The target is a cupin domain-containing protein: MHRIHIERAISAERQTELGIKRWPVWEKEVSTFPWTYDCSETCWLIEGEVIVTPNGGKPVTMYAGDLATFPAGMSCTWQITAPLRKHFQFG

Starting nanobody, numbered sequentially rather than by an antibody scheme: QLQLVESGGGLVQAGGSLRLSCTASGSYDGIGWFRQGPGKEREFVAYIISSSGSTYYADSVKGRFTISRDNAKNTLYLQMNSLKSEDTAVYYCAATGEVNGRYSMVWGKGTRVTVSS

Predicted starting complex, target first:
């Protein structure tokens, strides 16, 4: 069972607790591409908008400020609808 | 298929310097260095975004480590200066790239760096 876990618009306190500023940043222009998670990823969206659709699952839309965890083994499609920047961490 | 091969690890005294290399066999959206110290989780060190050239560093290495690349050789470098015992780790090159027609994170096998006092 592949489930995307989302915490919407997390507080500055929550961001500090997680140490998000220490995570690397990834950027991607408006685009659509398939993606496979070999390991779990947690990300926090700095700016932009993306729709992530797990294979065989329902799409999930994420916005700036959202924290998302993607499970290991999930294949999906990313539809970036506004230029995206995110902090990310594996594991 | 995208493959990454690290080199340049070794034994070095505290205060010394070392340069790691990572040669990529393909294209990528971003590439960087991660490390795993004894008994610790793998942690971010430094990263370059391919399209923008923007670089990012973990706070623990800012001012001491410099990430760079030679696009003609498809090679990523990590210059490590003012090394500390806390920098002892296996260093991994990692990139976002294509595997079997899909994008994912690709990891190298790692190169060991040991910093002695």
């Amino acid at each position: 069972m592949h489930r995307i876990h989302i915490e919407r618009a997390i507080s500055a306190e929550r961001q500090t607790e997680l140490g998000i500023k220490r995570w690397p940043v990834w950027e991607k222009e408006v685009s659509t591409f398939p993606w496979t998670y070999d390991c779990s990823e947690t990300c926090w969206l700095i700016e932009g908008e993306v729709i992530v659709t797990p294979n065989g699952g329902k799409p999930v839309t994420m916005y700036a400020g959202d924290l998302a965890t993607f499970p290991a083994g999930m294949s999906c499609t990313w539809q970036i609808t506004a230029p995206l920047r995110k902090h990310f961490q594996f594991g | 298929q995208l493959q990454l091969v690290e080199s340049g690890g070794g034994l070095v005294q505290a205060g010394g310097s070392l340069r790691l290399s990572c040669t990529a066999s393909g294209s990528y959206d971003g590439i960087g260095w991660f490390r795993q110290g004894p008994g610790k989780e793998r942690e971010f060190v430094a990263y370059i975004i391919s399209s923008s050239g923007s670089t990012y560093y973990a706070d623990s290495v800012k001012g001491r480590f410099t990430i760079s690349r030679d696009n003609a050789k498809n090679t990523l470098y990590l210059q490590m200066n003012s090394l500390k015992s806390e920098d002892t780790a296996v260093y991994y090159c990692a990139a976002t790239g294509e595997v079997n027609g899909r994008y994912s994170m690709v990891w190298g096998k790692g190169t060991r760096v040991t910093v002695s006092s």

All structures and binding effects here are computed and would need experimental confirmation.

## Variant 1: Gly101Leu

In the modelled complex, Gly101Leu binds about as favorably as the starting design, which remains the incumbent. The start has no reliably placed binding mode. In the variant, leucine only grazes target Pro34, apparently too little to matter.

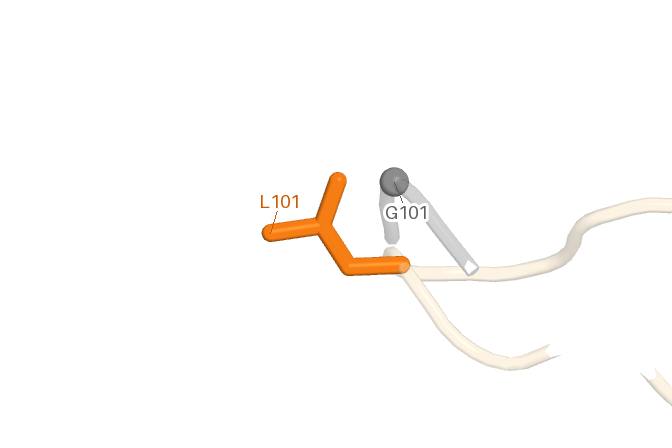
Gly101Leu, old residue in gray and new in orange, with no target residue (blue in other close-ups) near enough to draw. The close-ups each come from a single predicted structure, whose polar contacts are dashed; only those that persist from model to model count as bonds in the text.

## Variant 2: Tyr103Ser

Introduced into this binder, Tyr103Ser is a predicted setback. Neither version docks convincingly, so contacts cannot explain the cost of trading an aromatic ring for a small polar side chain.

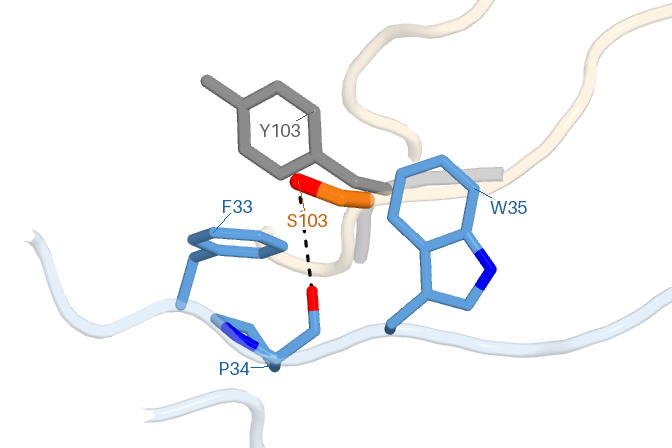
Tyr103Ser with target Phe33, Pro34 and Trp35.

## Variant 3: Tyr103His

On this prediction, Tyr103His would weaken binding. The pose stays uncertain, but the result suggests that a smaller, more polar ring cannot stand in for tyrosine.

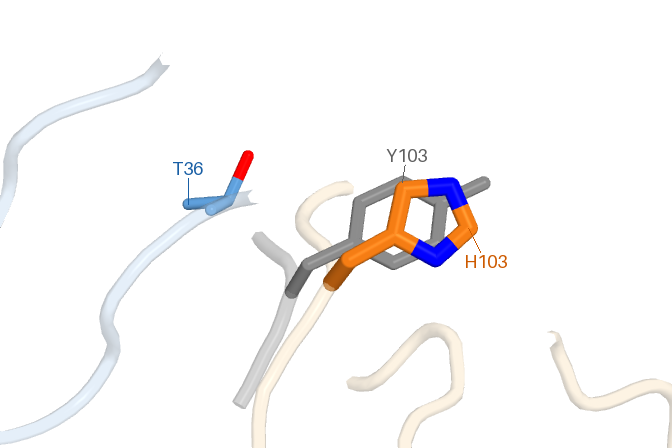
Tyr103His with target Thr36.

## Variant 4: Thr96Phe

With Thr96Phe in place, the binder is expected to bind better, and this becomes the incumbent. A defined pose now appears, with phenylalanine against target Trp26, Trp35, Phe88 and Phe90. The ring probably anchors the binder in an aromatic patch on the target's strands that the short, polar threonine cannot fill.

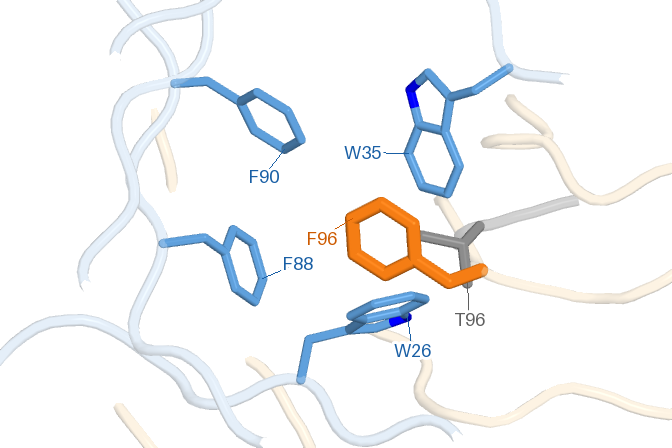
Thr96Phe with target Trp26, Trp35, Phe88 and Phe90.

## Variant 5: Asp29Glu/Tyr103Arg

Carrying Asp29Glu/Tyr103Arg, the binder is predicted to bind less readily. In the incumbent, Asp29 forms a salt bridge with target Lys28, and Tyr103 rests on target Phe33 and Trp35. The variant has no dependable pose. Arginine may suit that aromatic surface poorly, but the two edits' effects cannot be separated.

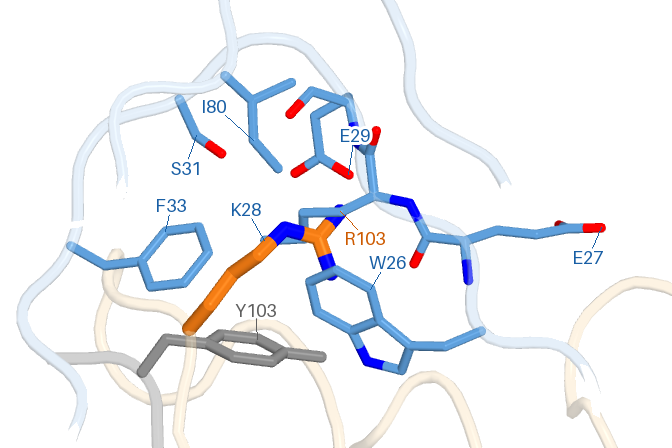
Tyr103Arg with target residues including Trp26, Lys28 and Phe33.

## Variant 6: Met105Ala

Met105Ala improves computed binding and is carried forward. Both side chains lie against target Phe90, so the contacts do not explain the gain. Alanine may simply fit with less crowding than the long, flexible methionine.

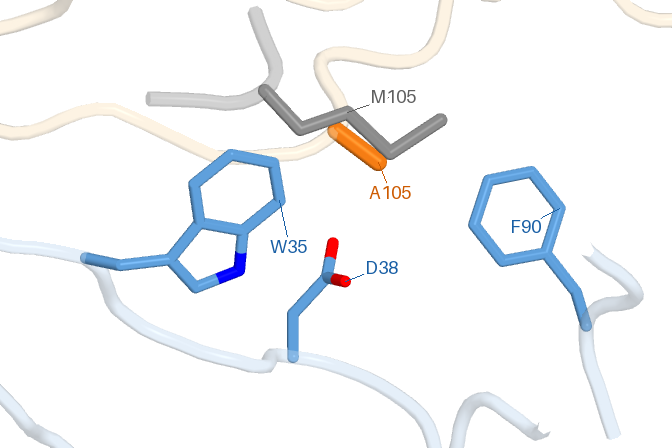
Met105Ala with target Trp35, Asp38 and Phe90.

## Variant 7: Tyr47Arg

In the modelled complex, Tyr47Arg binds far less favorably than the incumbent. The framework tyrosine sits against target Pro24 and Phe88, and with arginine the binder can no longer be placed reliably. A flexible, charged side chain is probably a poor cover for this nonpolar surface.

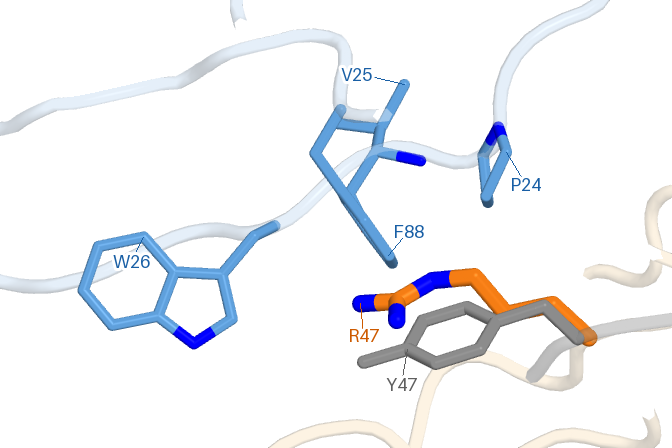
Tyr47Arg with target Pro24, Val25, Trp26 and Phe88.

## Variant 8: Ile49Pro/Gly101Ala

Introduced together, Ile49Pro/Gly101Ala are a setback for predicted binding. Binder Ile49 contacts target Val25 and Glu27, while Gly101 only brushes target Pro34. After the edits the pose is uncertain. Proline, which lacks a backbone NH, may disturb the binder's strand, though alanine could also contribute.

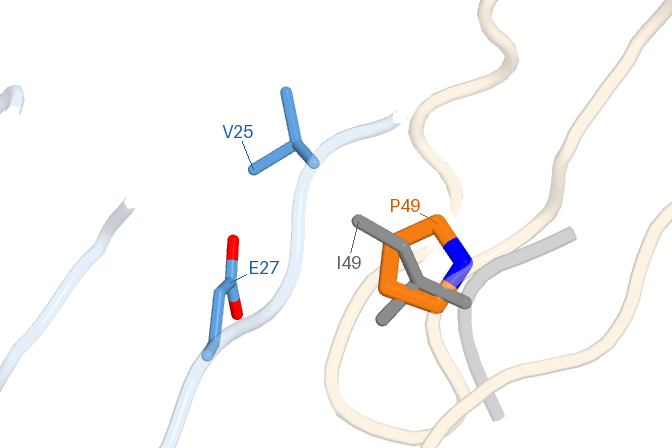
Ile49Pro with target Val25 and Glu27.

## Variant 9: Asp29Glu/Ala105Met

On this prediction, Asp29Glu/Ala105Met would make binding weaker. Glutamate keeps the salt bridge to target Lys28 and also leans on that residue, while binder Tyr103 loses its packing there. Methionine touches target Phe88 as well as Phe90. Since methionine already fares worse than alanine in variant 6, the reversion may explain the loss, leaving glutamate's own effect unknown.

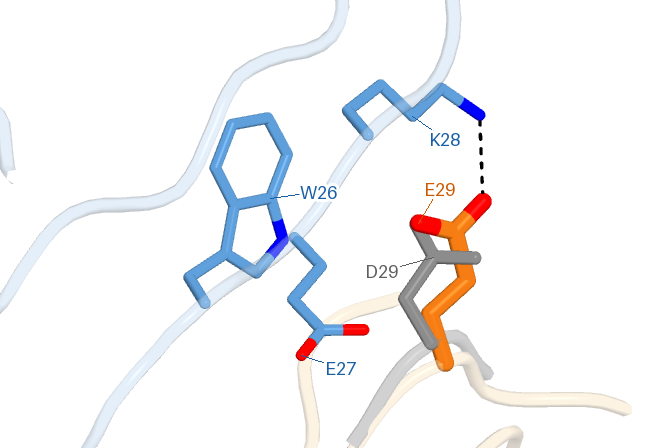
Asp29Glu with target Trp26, Glu27 and Lys28.

## Variant 10: Tyr103Phe

With Tyr103Phe in place, the binder is expected to bind worse. The ring still meets target Lys28, Phe33 and Trp35, and binder Asp29 gains contact with target Trp26. However, the hydrogen bond to Lys28 disappears, along with backbone hydrogen bonds to target Pro34 and Thr36. The hydroxyl may help hold this binder loop in position for backbone pairing.

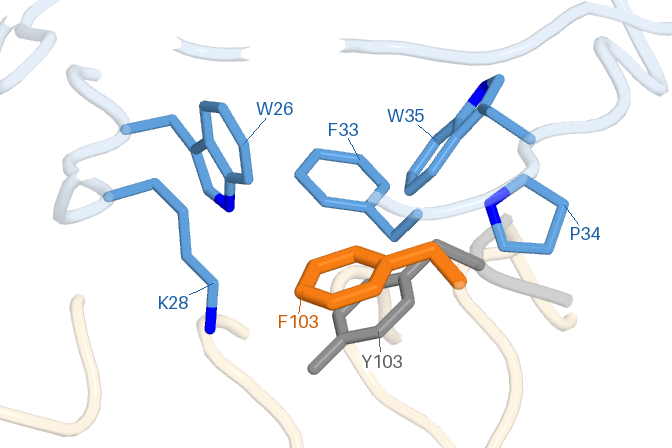
Tyr103Phe with target Trp26, Lys28, Phe33, Pro34 and Trp35.

## Variant 11: Ser104Arg/Ala105Pro

Carrying Ser104Arg/Ala105Pro, the binder is predicted to bind far less readily. The incumbent's Ser104 skims target Trp35 and Thr36, and its Ala105 meets target Phe90. The variant has no settled pose. Proline could distort the backbone near binder Tyr103, but this pair isolates neither edit.

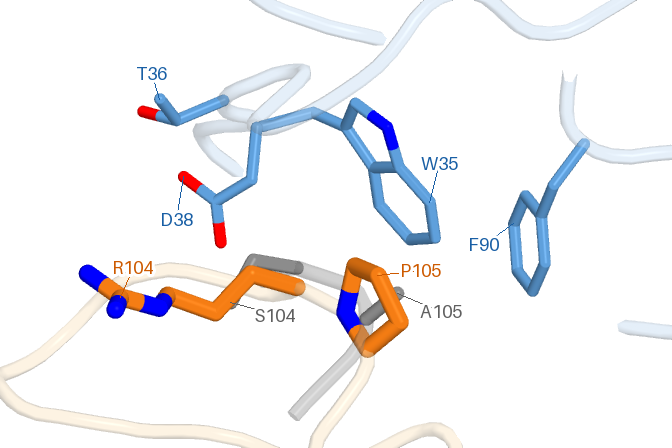
Ser104Arg/Ala105Pro with target Trp35, Thr36, Asp38 and Phe90.

## Variant 12: Arg102Ser/Ser104Arg

Arg102Ser/Ser104Arg greatly improves computed binding and gives the new incumbent. Position 102 trades packing against target Pro34 for hydrogen bonds to the side chain and backbone of target Thr36. Arg104 lies along Thr36 and forms a salt bridge with target Asp38, where serine made only glancing contacts. Binder Tyr103 shifts its hydrogen bond and packing from target Lys28 to Trp26.

Moving the positive charge toward an acidic partner plausibly helps, though the credit belongs to the pair. Arginine's acceptance here also makes proline the likelier problem in variant 11.

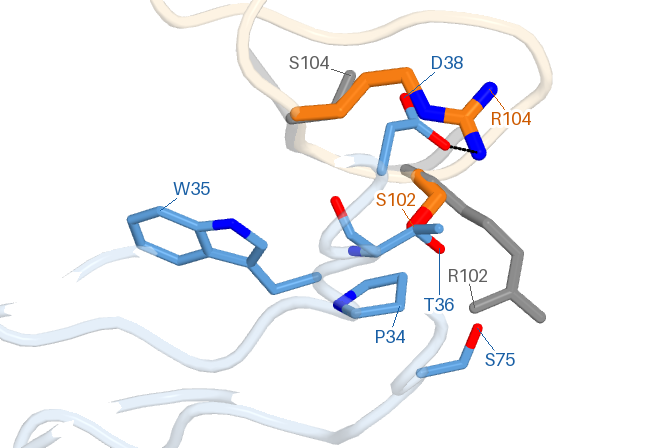
Arg102Ser/Ser104Arg with target Pro34, Trp35, Thr36 and Asp38.

## Variant 13: Ile49Tyr

In the modelled complex, Ile49Tyr binds far less favorably than the incumbent. Tyrosine exchanges contact with target Val25 for Trp26, stays against target Glu27 and hydrogen bonds to its backbone. Binder Tyr103 loses its hydrogen bond to Trp26, suggesting that the bulky ring disrupts more than it adds.

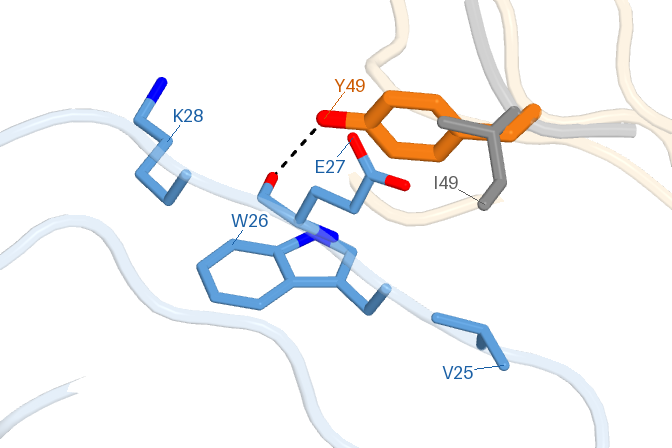
Ile49Tyr with target Val25, Trp26, Glu27 and Lys28.

## Variant 14: Phe96Ile

Introduced into this binder, Phe96Ile is a predicted setback. Isoleucine reaches the same target aromatics, but probably fits them less well than a flat ring. Binder Tyr103 leaves target Trp26 and hydrogen bonds to Lys28 again, while binder Ser102 picks up target Pro34.

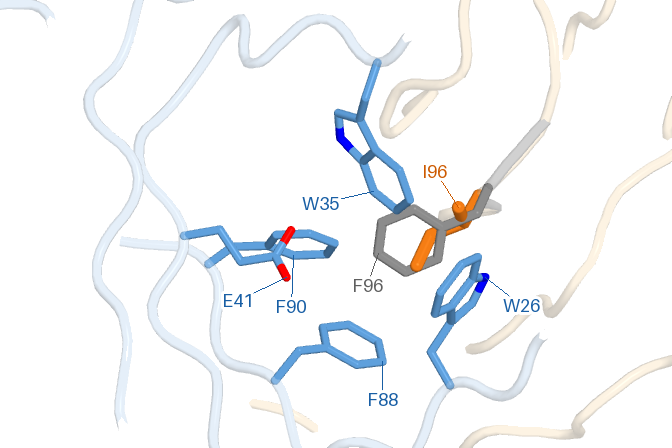
Phe96Ile with target Trp26, Trp35, Glu41, Phe88 and Phe90.

## Variant 15: Glu98Phe

On this prediction, Glu98Phe would strengthen binding, and it is carried forward. Glutamate has no lasting contact with the target, whereas phenylalanine settles against target Phe33. Binder Tyr103 also regains packing with target Lys28. The new ring appears to extend the aromatic interface.

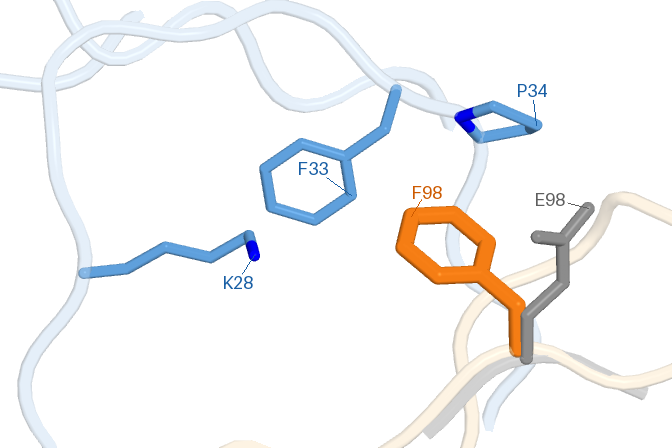
Glu98Phe with target Lys28, Phe33 and Pro34.

## Variant 16: Asp29Asn

With Asp29Asn in place, the binder is expected to bind worse. The salt bridge to target Lys28 gives way to hydrogen bonds with target Trp26 and the Glu27 backbone. Binder Tyr103 loses its packing with Lys28, while binder Asp59 gains contact with target Arg22. Because asparagine is close to aspartate in size, the missing charge is the likely cause.

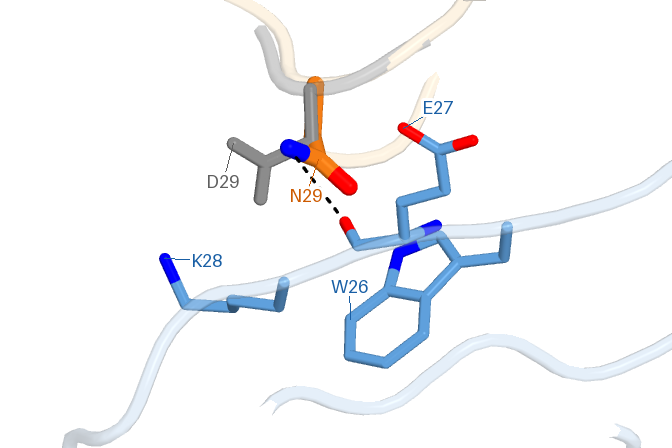
Asp29Asn with target Trp26, Glu27 and Lys28.

## Variant 17: Phe98Asp

Carrying Phe98Asp, the binder is predicted to bind far less readily. Aspartate gives up target Phe33 without finding another partner, and binder Tyr103 no longer lies against target Lys28. Like glutamate before it, this acid seems unsuited to a site beside an aromatic ring.

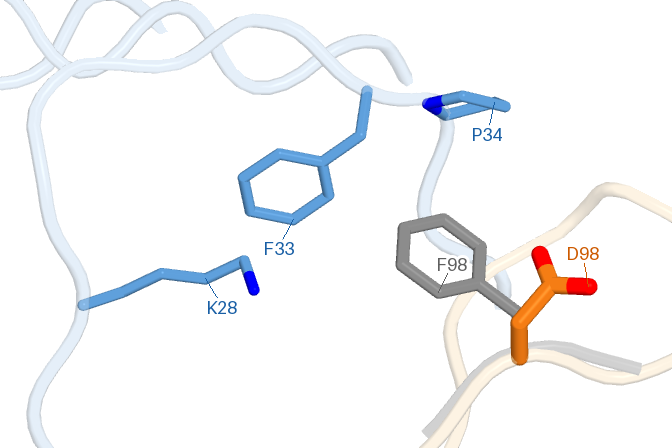
Phe98Asp with target Lys28, Phe33 and Pro34.

## Variant 18: Tyr47Ala

Tyr47Ala greatly impairs computed binding. Alanine keeps neither of tyrosine's contacts with target Pro24 and Phe88. Binder Ile49 also loses target Val25, and binder Tyr56 loses Pro24. New hydrogen bonds from binder Ser52 and Tyr56 to target Glu27 replace one from binder Ser51 but do not compensate. Taken with Tyr47Arg, this suggests that the site needs a large, mostly nonpolar side chain.

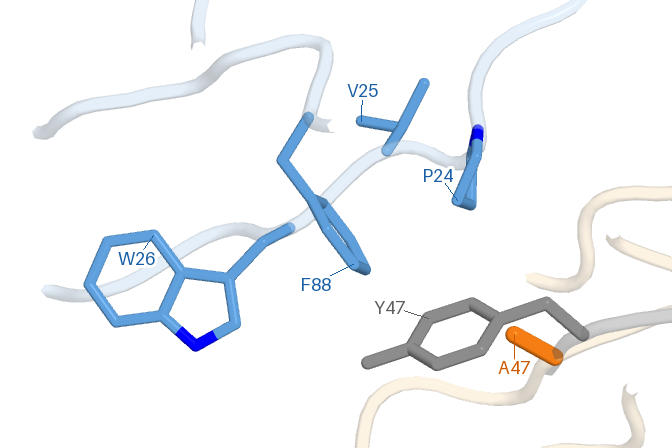
Tyr47Ala with target Pro24, Val25, Trp26 and Phe88.

## What this target wants

The best design is variant 15, which carries Thr96Phe/Glu98Phe/Arg102Ser/Ser104Arg/Met105Ala. It is predicted to bind far better than the start, with a confidently modelled interface.

Final sequence: QLQLVESGGGLVQAGGSLRLSCTASGSYDGIGWFRQGPGKEREFVAYIISSSGSTYYADSVKGRFTISRDNAKNTLYLQMNSLKSEDTAVYYCAAFGFVNGSYRAVWGKGTRVTVSS

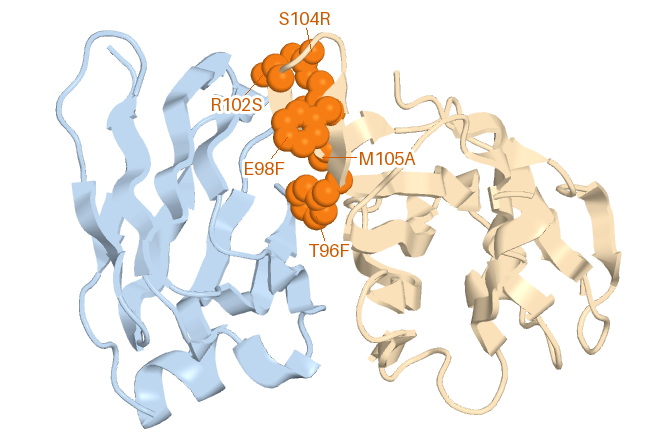
The final complex, target pale blue and binder pale orange, with side chains that differ from the start as orange spheres.

The predictions favor a binder that meets this target's aromatic face with rings of its own. Phe96 sits among target Trp26, Trp35, Phe88 and Phe90, Phe98 meets target Phe33, and Tyr47 covers target Pro24 and Phe88. Binder position 103 favors tyrosine, which combines ring packing, a hydrogen bond to target Trp26 and backbone pairing with target Pro34 and Thr36.

Around that core, the favored binder has Asp29 opposite target Lys28, and Ser102 with Arg104 facing target Thr36 and Asp38. It keeps the branched, nonpolar Ile49 and the small Ala105. Binder Phe34, Phe44, Ser51, Tyr56 and Trp107 also make contact but remain untested.

The predictions argue against replacing the rings at binder positions 47, 96, 98 and 103 with charged or smaller residues, neutralizing Asp29, or adding bulk at 49 or 105. Proline at those last two positions is suspect, though tried only alongside other edits. Extra hydrogen bonds do not reliably repay lost packing or a lost salt bridge.